Student: What is the target, and where does the binder sit on it?

Tutor: It is a periplasmic heavy metal sensor from Gammaproteobacteria, possibly just one domain of it. The site spans several helices and mixes hydrophobic side chains with many lysines and arginines. All structures and binding effects here are computational predictions, with no experimental measurements behind them.

Student: The target sequence is: MLYEKILIALASLSISSFAIANYEESFFSSEKLEKKISRMEHILDLNYDQKTNIKEIFDASTKEIKENFNELMIIKKKMMNLNPNNIDYDSEIKSLSLVLGKHISEQAIIHGSLRKLIFNELTEDQRELMNKRFDERDQRSIKRKLRKKVSNLNKNRDRKF

The starting design, a 63-residue minibinder, is: MLEELEEIFDDLEDDASDGGRDFLKEFRKKAKKELKKNPSPETLDFLATIARHGAEVWNILPF

Structure prediction before any mutation:
Amino acid sequence: MLYEKILIALASLSISSFAIANYEESFFSSEKLEKKISRMEHILDLNYDQKTNIKEIFDASTKEIKENFNELMIIKKKMMNLNPNNIDYDSEIKSLSLVLGKHISEQAIIHGSLRKLIFNELTEDQRELMNKRFDERDQRSIKRKLRKKVSNLNKNRDRKF
Amino acid sequence: MLEELEEIFDDLEDDASDGGRDFLKEFRKKAKKELKKNPSPETLDFLATIARHGAEVWNILPF
């Protein structure tokens, strides 16, 4: 009984590390970053200096994003592992919650700073193209959600047969 | 639990940039394998947290 709970807890700790490692591979791989920058270059007509500076901005910002997210996941894991029967539970939850909130705030600041640094590298015409791409993404999101609602209604009607 | 995970990914993909959709499609495969290996609400929550974070990061820019 007790050693089984210890083994389950140890297995749970490894899940967080696996998920974080696969997230890094999927997002921060040099191939993914190169593809993203090439998309930006093509759509915005970036010159060589802009492309170089944007790559440096991404490299620095993604390091910050990754480090802050790893801390968020560690705090979240600690909170989930607290035993409500422990005398220190209320004080520990309060303490961990404050640290979690700090990291959430830091994540938002890092994201805003990345957007600002990228916009600062662009000309006024390039910023206009960027804003148009934001609008196009929002319109695609609305269309996808409408299609999903229509599809679900049709499935509900057809299931009676 | 797999149905709930799939729905989370579907919802995130609806709002995603092109790069975010690529990330979500690739991470979905790994997340499903991990949930099958370790089926628990805790595993689902950690995987969903990572997916939401990655999509949010990709959505900082519209590419």

Each design is compared with the best so far, the parent. True or false: Ala16Pro/Phe46Leu strengthens binding to the target.

Tutor: False; predicted binding is essentially unchanged. In the binder's third helix, Leu46 keeps the phenylalanine's contact with target Met73 and adds Ile15, Lys76 and Met80. Pro16, in a loop, makes no steady contact, and nearby binder Asp15 and Asp18 lose salt bridges. Gains and losses may cancel, and the parent stays.

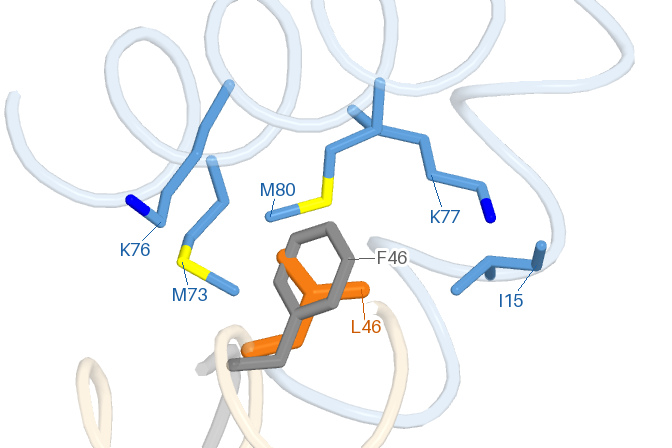
Phe46Leu near target Ile15, Met73, Lys76 and Met80, with the old side chain gray, the new one orange and target residues blue. Each close-up shows one of several predicted models, with close polar atoms joined by dashes; some don't hold up in repeat predictions, and the text doesn't count them.

Student: Would Ile50Met/Trp58Ser be a stronger or a weaker candidate for binding?

Tutor: Stronger, the predictions suggest, and it becomes the parent. In the third helix, Met50 keeps isoleucine's contacts with target Ala19, Tyr23 and Phe69 and also reaches Ile20. Ser58 largely gives up tryptophan's packing against target Phe27 and Lys36, while binder Phe23 now meets that Phe27. Flexible methionine may fit its hydrophobic patch better, but either mutation could be responsible.

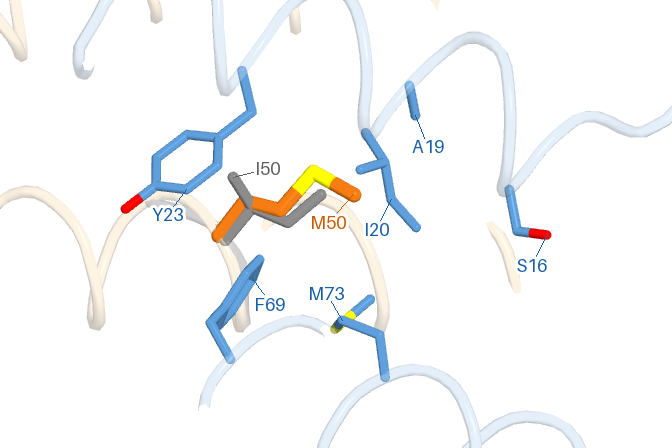
Ile50Met among target Ala19, Ile20, Tyr23 and Phe69.

Student: Would Gly54Leu/Leu61Ala be a step backward?

Tutor: Yes, predicted binding worsens greatly. Leu61, in the binder's tail, lies against target Met40, Phe58, Arg115, Ile118 and Met130, and alanine loses nearly all of that. Leu54, in the third helix, packs against target Tyr23 and Phe27, replacing glycine's backbone hydrogen bond to Tyr23. An emptied pocket and crowding at 54 are both plausible causes.

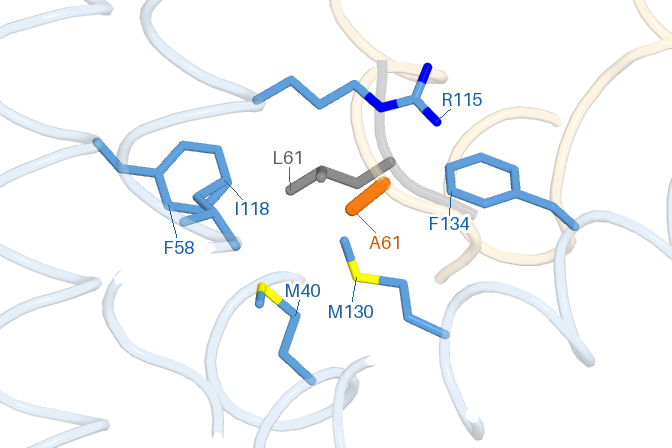
Leu61Ala beside target Met40, Phe58, Ile118 and Met130.

Student: Does Asp45Glu/Phe63Val represent an improvement?

Tutor: No, a predicted regression. Binder Glu45 preserves the salt bridge to target Lys76. At the binder's last position, valine keeps target Met40 and Ile43 but loses Leu44, Met130 and Arg133, which the ring reached. That shorter reach seems the likelier cost.

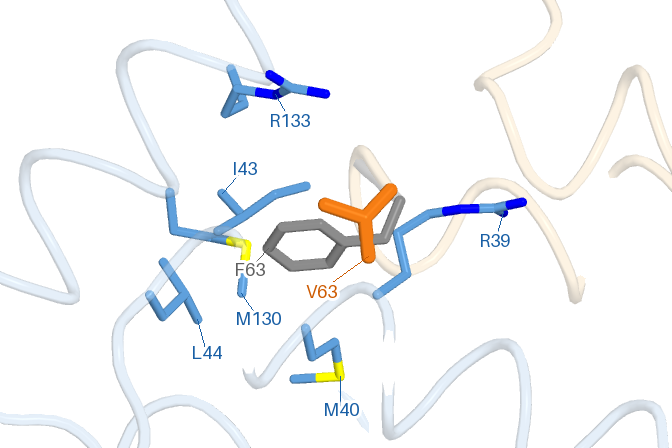
Phe63Val with target Met40, Ile43, Leu44, Met130 and Arg133.

Student: Does Thr43Asn strengthen the binder's hold?

Tutor: No, modelled binding stays roughly where it was, so the parent remains. Thr43, early in the third helix, only grazes target Ile15, and asparagine has no steady contact. There seems little to lose here.

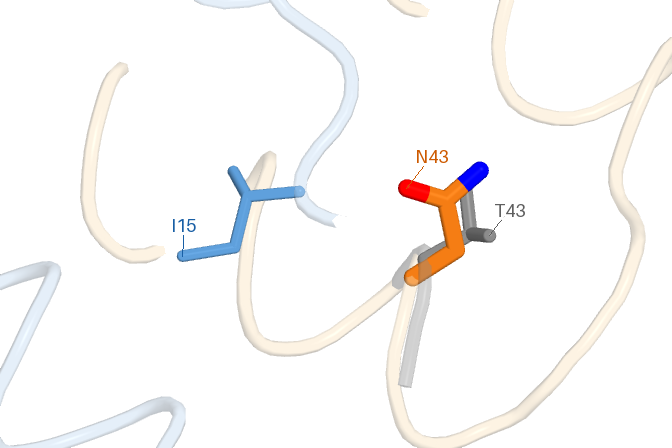
Thr43Asn near target Ile15.

Student: True or false: Glu42Thr strengthens binding.

Tutor: False; computed binding is about the same, and the mutation is not kept. Binder Glu42 rests against target Met80, which the shorter threonine hardly reaches. That contact apparently contributes little.

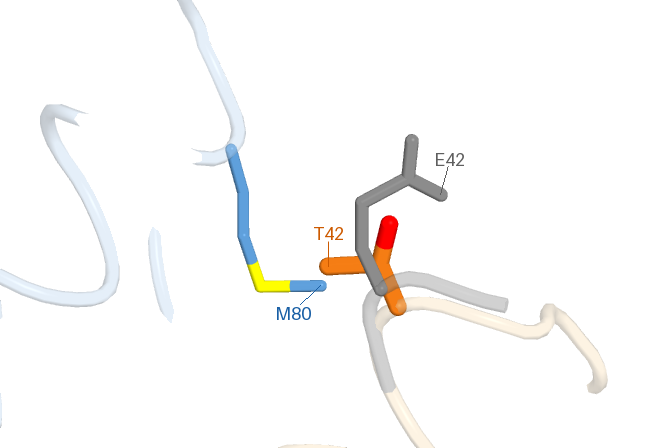
Glu42Thr next to target Met80.

Student: Would Ser17Tyr/Phe63Glu be a stronger or a weaker candidate?

Tutor: Weaker, by prediction. Where the binder's loop serine made little contact, Tyr17 packs against target Arg133, Phe134 and Arg137 and hydrogen-bonds to the backbone. Glu63 forms salt bridges with target Lys36 and Arg39 but abandons Ile43, Leu44 and Met130. Binder Asp18 also loses its salt bridge to target Arg133. The new polar contacts may not repay the lost hydrophobic burial.

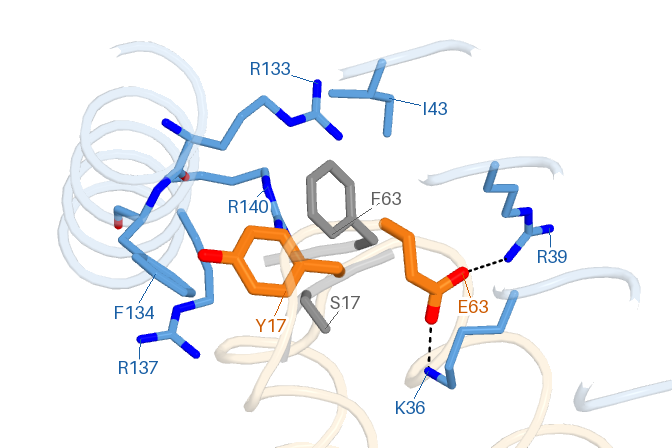
Ser17Tyr/Phe63Glu with target Lys36, Arg39, Arg133, Phe134 and Arg137.

Student: Would Phe46Met/Val57Gly be a step backward?

Tutor: No, a predicted step forward, and this is the new parent. Binder Met46 keeps target Met73 and Met80 but drops Lys77. Gly57 surrenders most of valine's packing against target Phe27, Ile65 and His111. Meanwhile, binder Thr49 gains a hydrogen bond to target Lys76, and binder Asp14 a backbone one to Arg144. Less bulk may let the third helix settle better, though neither mutation can be singled out.

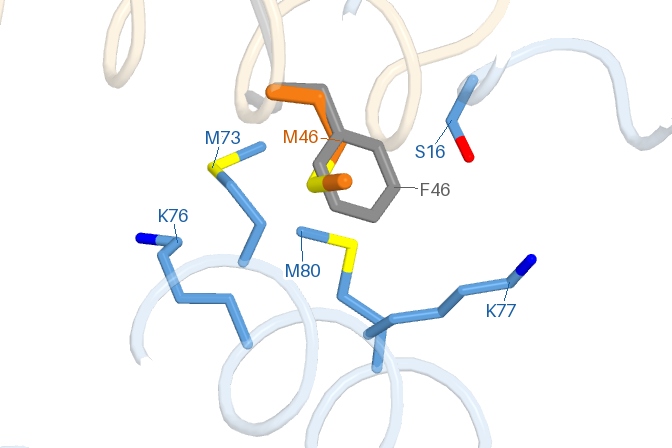
Phe46Met near target Met73, Lys77 and Met80.

Student: Does Phe23Ser represent an improvement?

Tutor: Yes, a predicted improvement, and it is carried forward. In the binder's second helix, the ring lay against target Tyr23, Ser26 and Phe27. Serine still touches that Phe27 and hydrogen-bonds to the backbone of Ser26. Binder Leu24 now reaches target Phe27 too, and binder Ser17 hydrogen-bonds to target Arg137. A small polar side chain seems to allow a better fit, even though some salt bridges disappear.

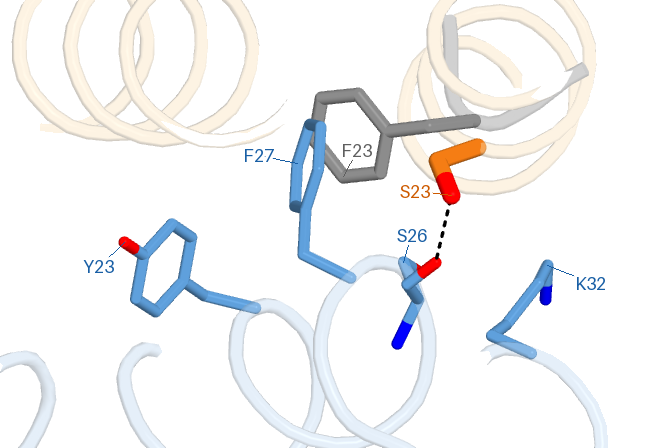
Phe23Ser beside target Tyr23, Ser26 and Phe27.

Student: Does Leu24Phe/Ile60Gln strengthen the binder's hold?

Tutor: No, predicted binding gets much weaker. Binder Phe24 touches target Phe27, as leucine did. At the end of the third helix, Ile60 packed against target His111, Leu114 and Arg115, whereas glutamine keeps only His111. Binder Leu61 also slips off target Met40. A polar amide probably suits this spot poorly, though Phe24 may share the blame.

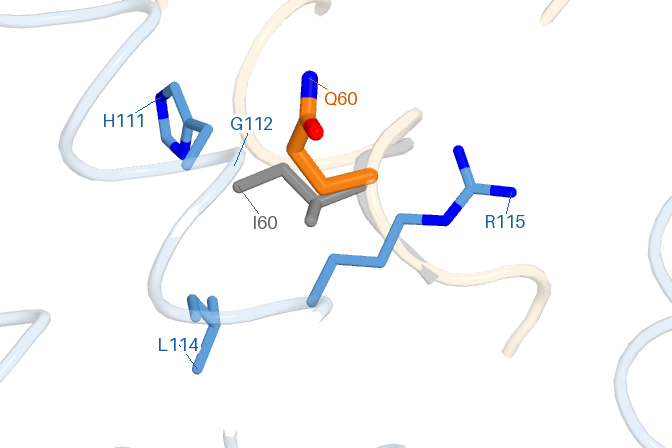
Ile60Gln with target His111, Leu114 and Arg115.

Student: True or false: Arg21His/Gly54Val strengthens binding.

Tutor: False; it is predicted to be far worse, with no reliable bound arrangement from which to read contacts. In the parent, binder Arg21 lies against target Arg144 despite their like charges, and binder Gly54 skims target Tyr23 and Phe27. Valine might crowd those rings, as leucine may have, but that is conjecture.

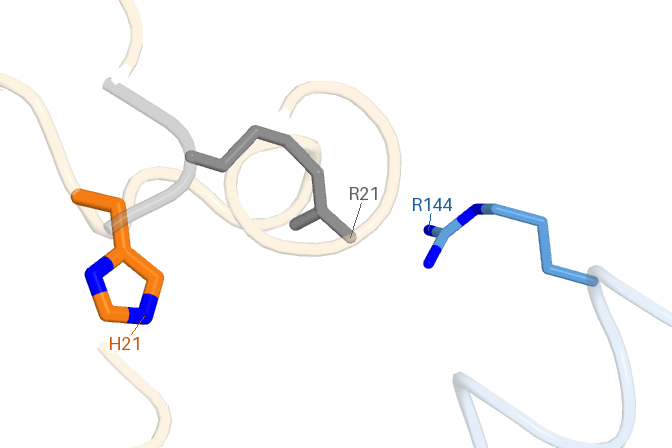
Arg21His near target Arg144, with the variant laid onto the parent's pose.

Student: Would Leu24Ile/Ala55Asp be a stronger or a weaker candidate?

Tutor: Much weaker, the predictions suggest. The local contacts don't explain it: binder Ile24 still packs against target Phe27, and Asp55, like alanine, only brushes it. Elsewhere, binder His53 loses its hydrogen bonds to target Tyr23 and Gln107. Branching at 24 or charge at 55 might disturb how the binder's helices sit.

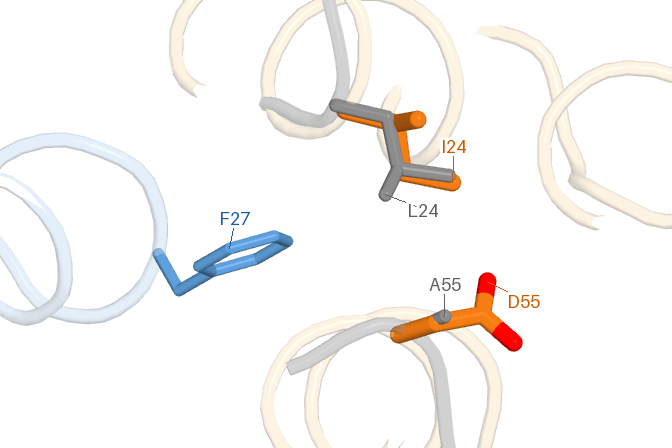
Leu24Ile/Ala55Asp around target Phe27.

Student: Would Phe27Thr/Pro62Val be a step backward?

Tutor: Yes, a large one in the predictions. The binder's Phe27, in its second helix, spreads across target Asn22, Tyr23, Ser26 and Phe27; threonine offers only a hydrogen bond to Ser26. In the tail, Val62 keeps target Arg133 and Phe134 and adds Arg137, but loses Met130 and the backbone hydrogen bond to Arg133. Both the aromatic surface and proline's rigidity may matter.

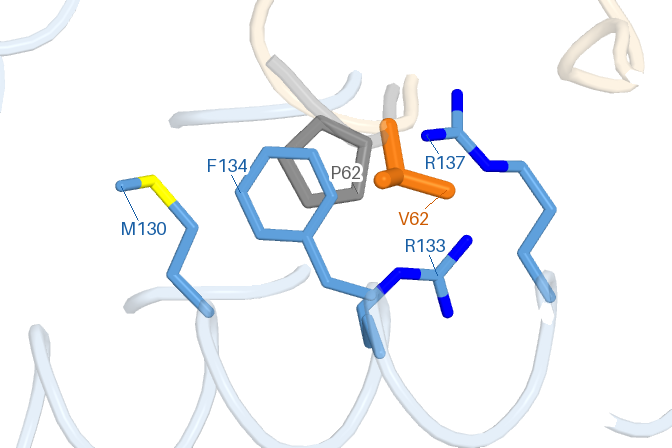
Pro62Val with target Met130, Arg133, Phe134 and Arg137.

Student: Does Lys30Tyr/Phe63Tyr represent an improvement?

Tutor: No, a modelled regression. In the second helix, Tyr30 trades lysine's salt bridge with target Glu25 for packing and a backbone hydrogen bond at Ala19. Binder Tyr63 keeps all the phenylalanine's contacts. The cost could be the missing salt bridge or a hydroxyl in hydrophobic surroundings.

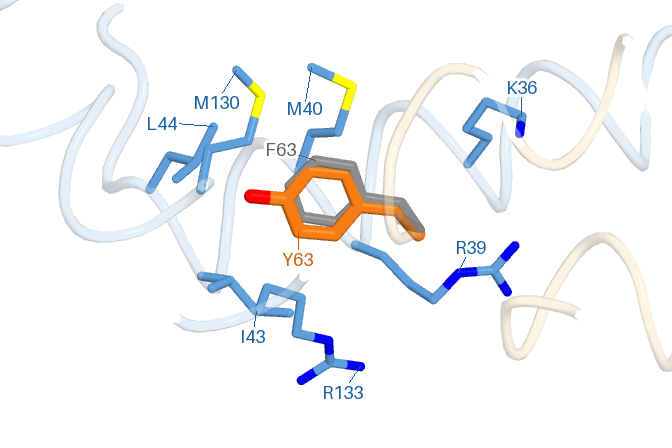
Phe63Tyr among target Met40, Ile43, Leu44, Met130 and Arg133.

Student: Does Gly19His/Glu56Asp strengthen the binder's hold?

Tutor: No, computed binding gets weaker. His19, early in the second helix, adds packing against target Lys32 and Lys36, but the shorter binder Asp56 nearly loses target His111. Binder Asp18 and Pro62 also lose their polar links to target Arg133. Those losses may outweigh the added packing.

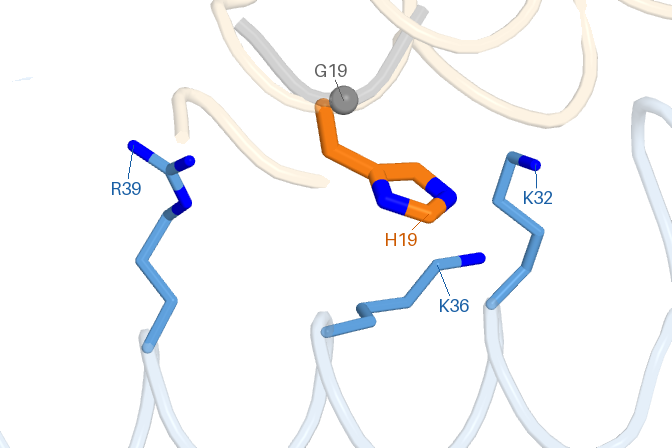
Gly19His near target Lys32, Lys36 and Arg39.

Student: True or false: Gly54Trp/Pro62Ile strengthens binding.

Tutor: False; predicted binding gets far weaker. Binder Trp54 reaches target Phe27 and Phe28, but neighboring His53 loses its hydrogen bond to target Tyr23. Binder Ile62 keeps proline's packing and adds target Arg137 but, like valine, lacks the backbone hydrogen bond to Arg133. Bulk at 54 may push the helix out of place, and losing proline may loosen the tail.

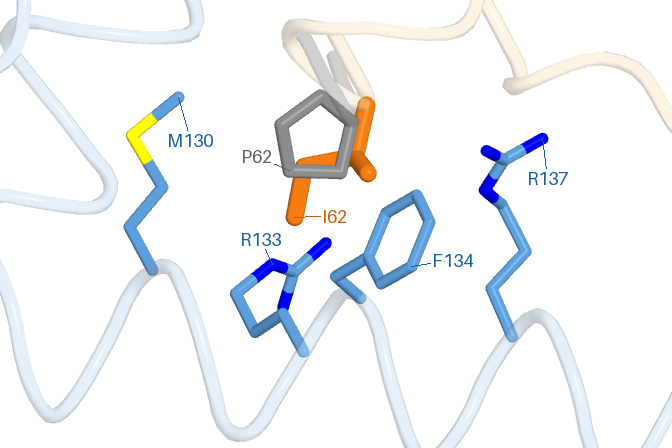
Pro62Ile beside target Met130, Arg133, Phe134 and Arg137.

Student: Would Asn59Arg/Phe63His be a stronger or a weaker candidate?

Tutor: Much weaker, by prediction. Binder Arg59 keeps the backbone hydrogen bond to target Arg137 but brings positive charge to an already basic region. Binder His63 touches only target Arg39 and Ile43, losing Met40, Leu44, Met130 and Arg133. Histidine is probably too polar for that pocket, and repulsion may add to the cost.

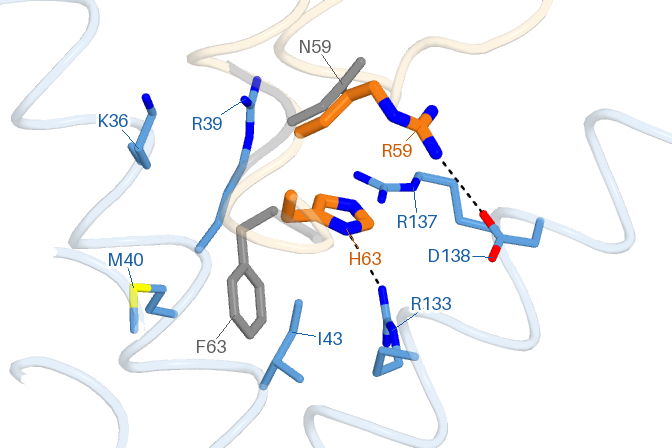
Asn59Arg/Phe63His with target Arg39, Met40, Ile43, Arg133 and Arg137.

Student: Which design is best overall?

Tutor: The one carrying Phe23Ser/Phe46Met/Ile50Met/Val57Gly/Trp58Ser. It is predicted to bind far better than the start, with a confidently modelled interface.

Its sequence is: MLEELEEIFDDLEDDASDGGRDSLKEFRKKAKKELKKNPSPETLDMLATMARHGAEGSNILPF

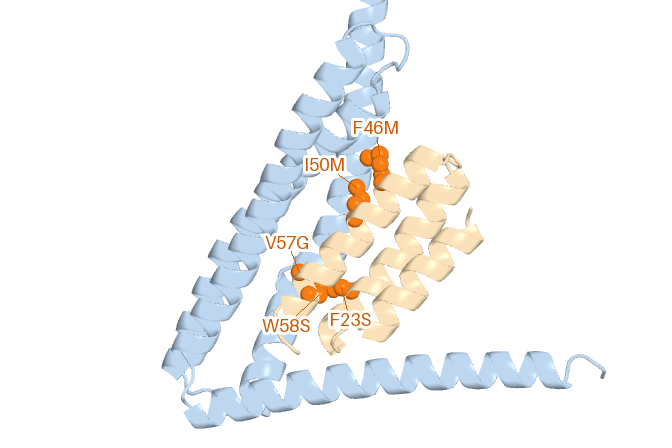
The final complex, with the target pale blue, the binder pale orange and side chains that differ from the start as orange spheres.

Student: So what does this target want from a binder?

Tutor: The predictions favor a hydrophobic end to the binder: Ile60 against target His111 and Leu114, Leu61 against Met40, Phe58 and Ile118, Pro62 against Met130 and Phe134, and Phe63 against Met40, Ile43 and Leu44. Along the third helix, they favor flexible methionines at 46 and 50, facing target Met73, Met80, Ile20 and Phe69, and His53 hydrogen-bonding to target Tyr23 and Gln107.

Around the target's Tyr23 and Phe27, they favor keeping the binder's Leu24 and aromatic Phe27, with small residues at 23, 54, 57 and 58. Charge pairs complete the interface: binder Asp14, Asp15, Asp18 and Asp45 meet target lysines and arginines, and binder Lys30 meets target Glu25. Binder positions 42 and 43 appear tolerant.

The predictions argue against enlarging Gly54, replacing Pro62, or putting smaller or more polar side chains at 60, 61 and 63. Those warnings come from paired mutations, so the individual blame is inferred. Only Phe23Ser improves predicted binding in isolation, and it suggests that fit counts for more here than bulk.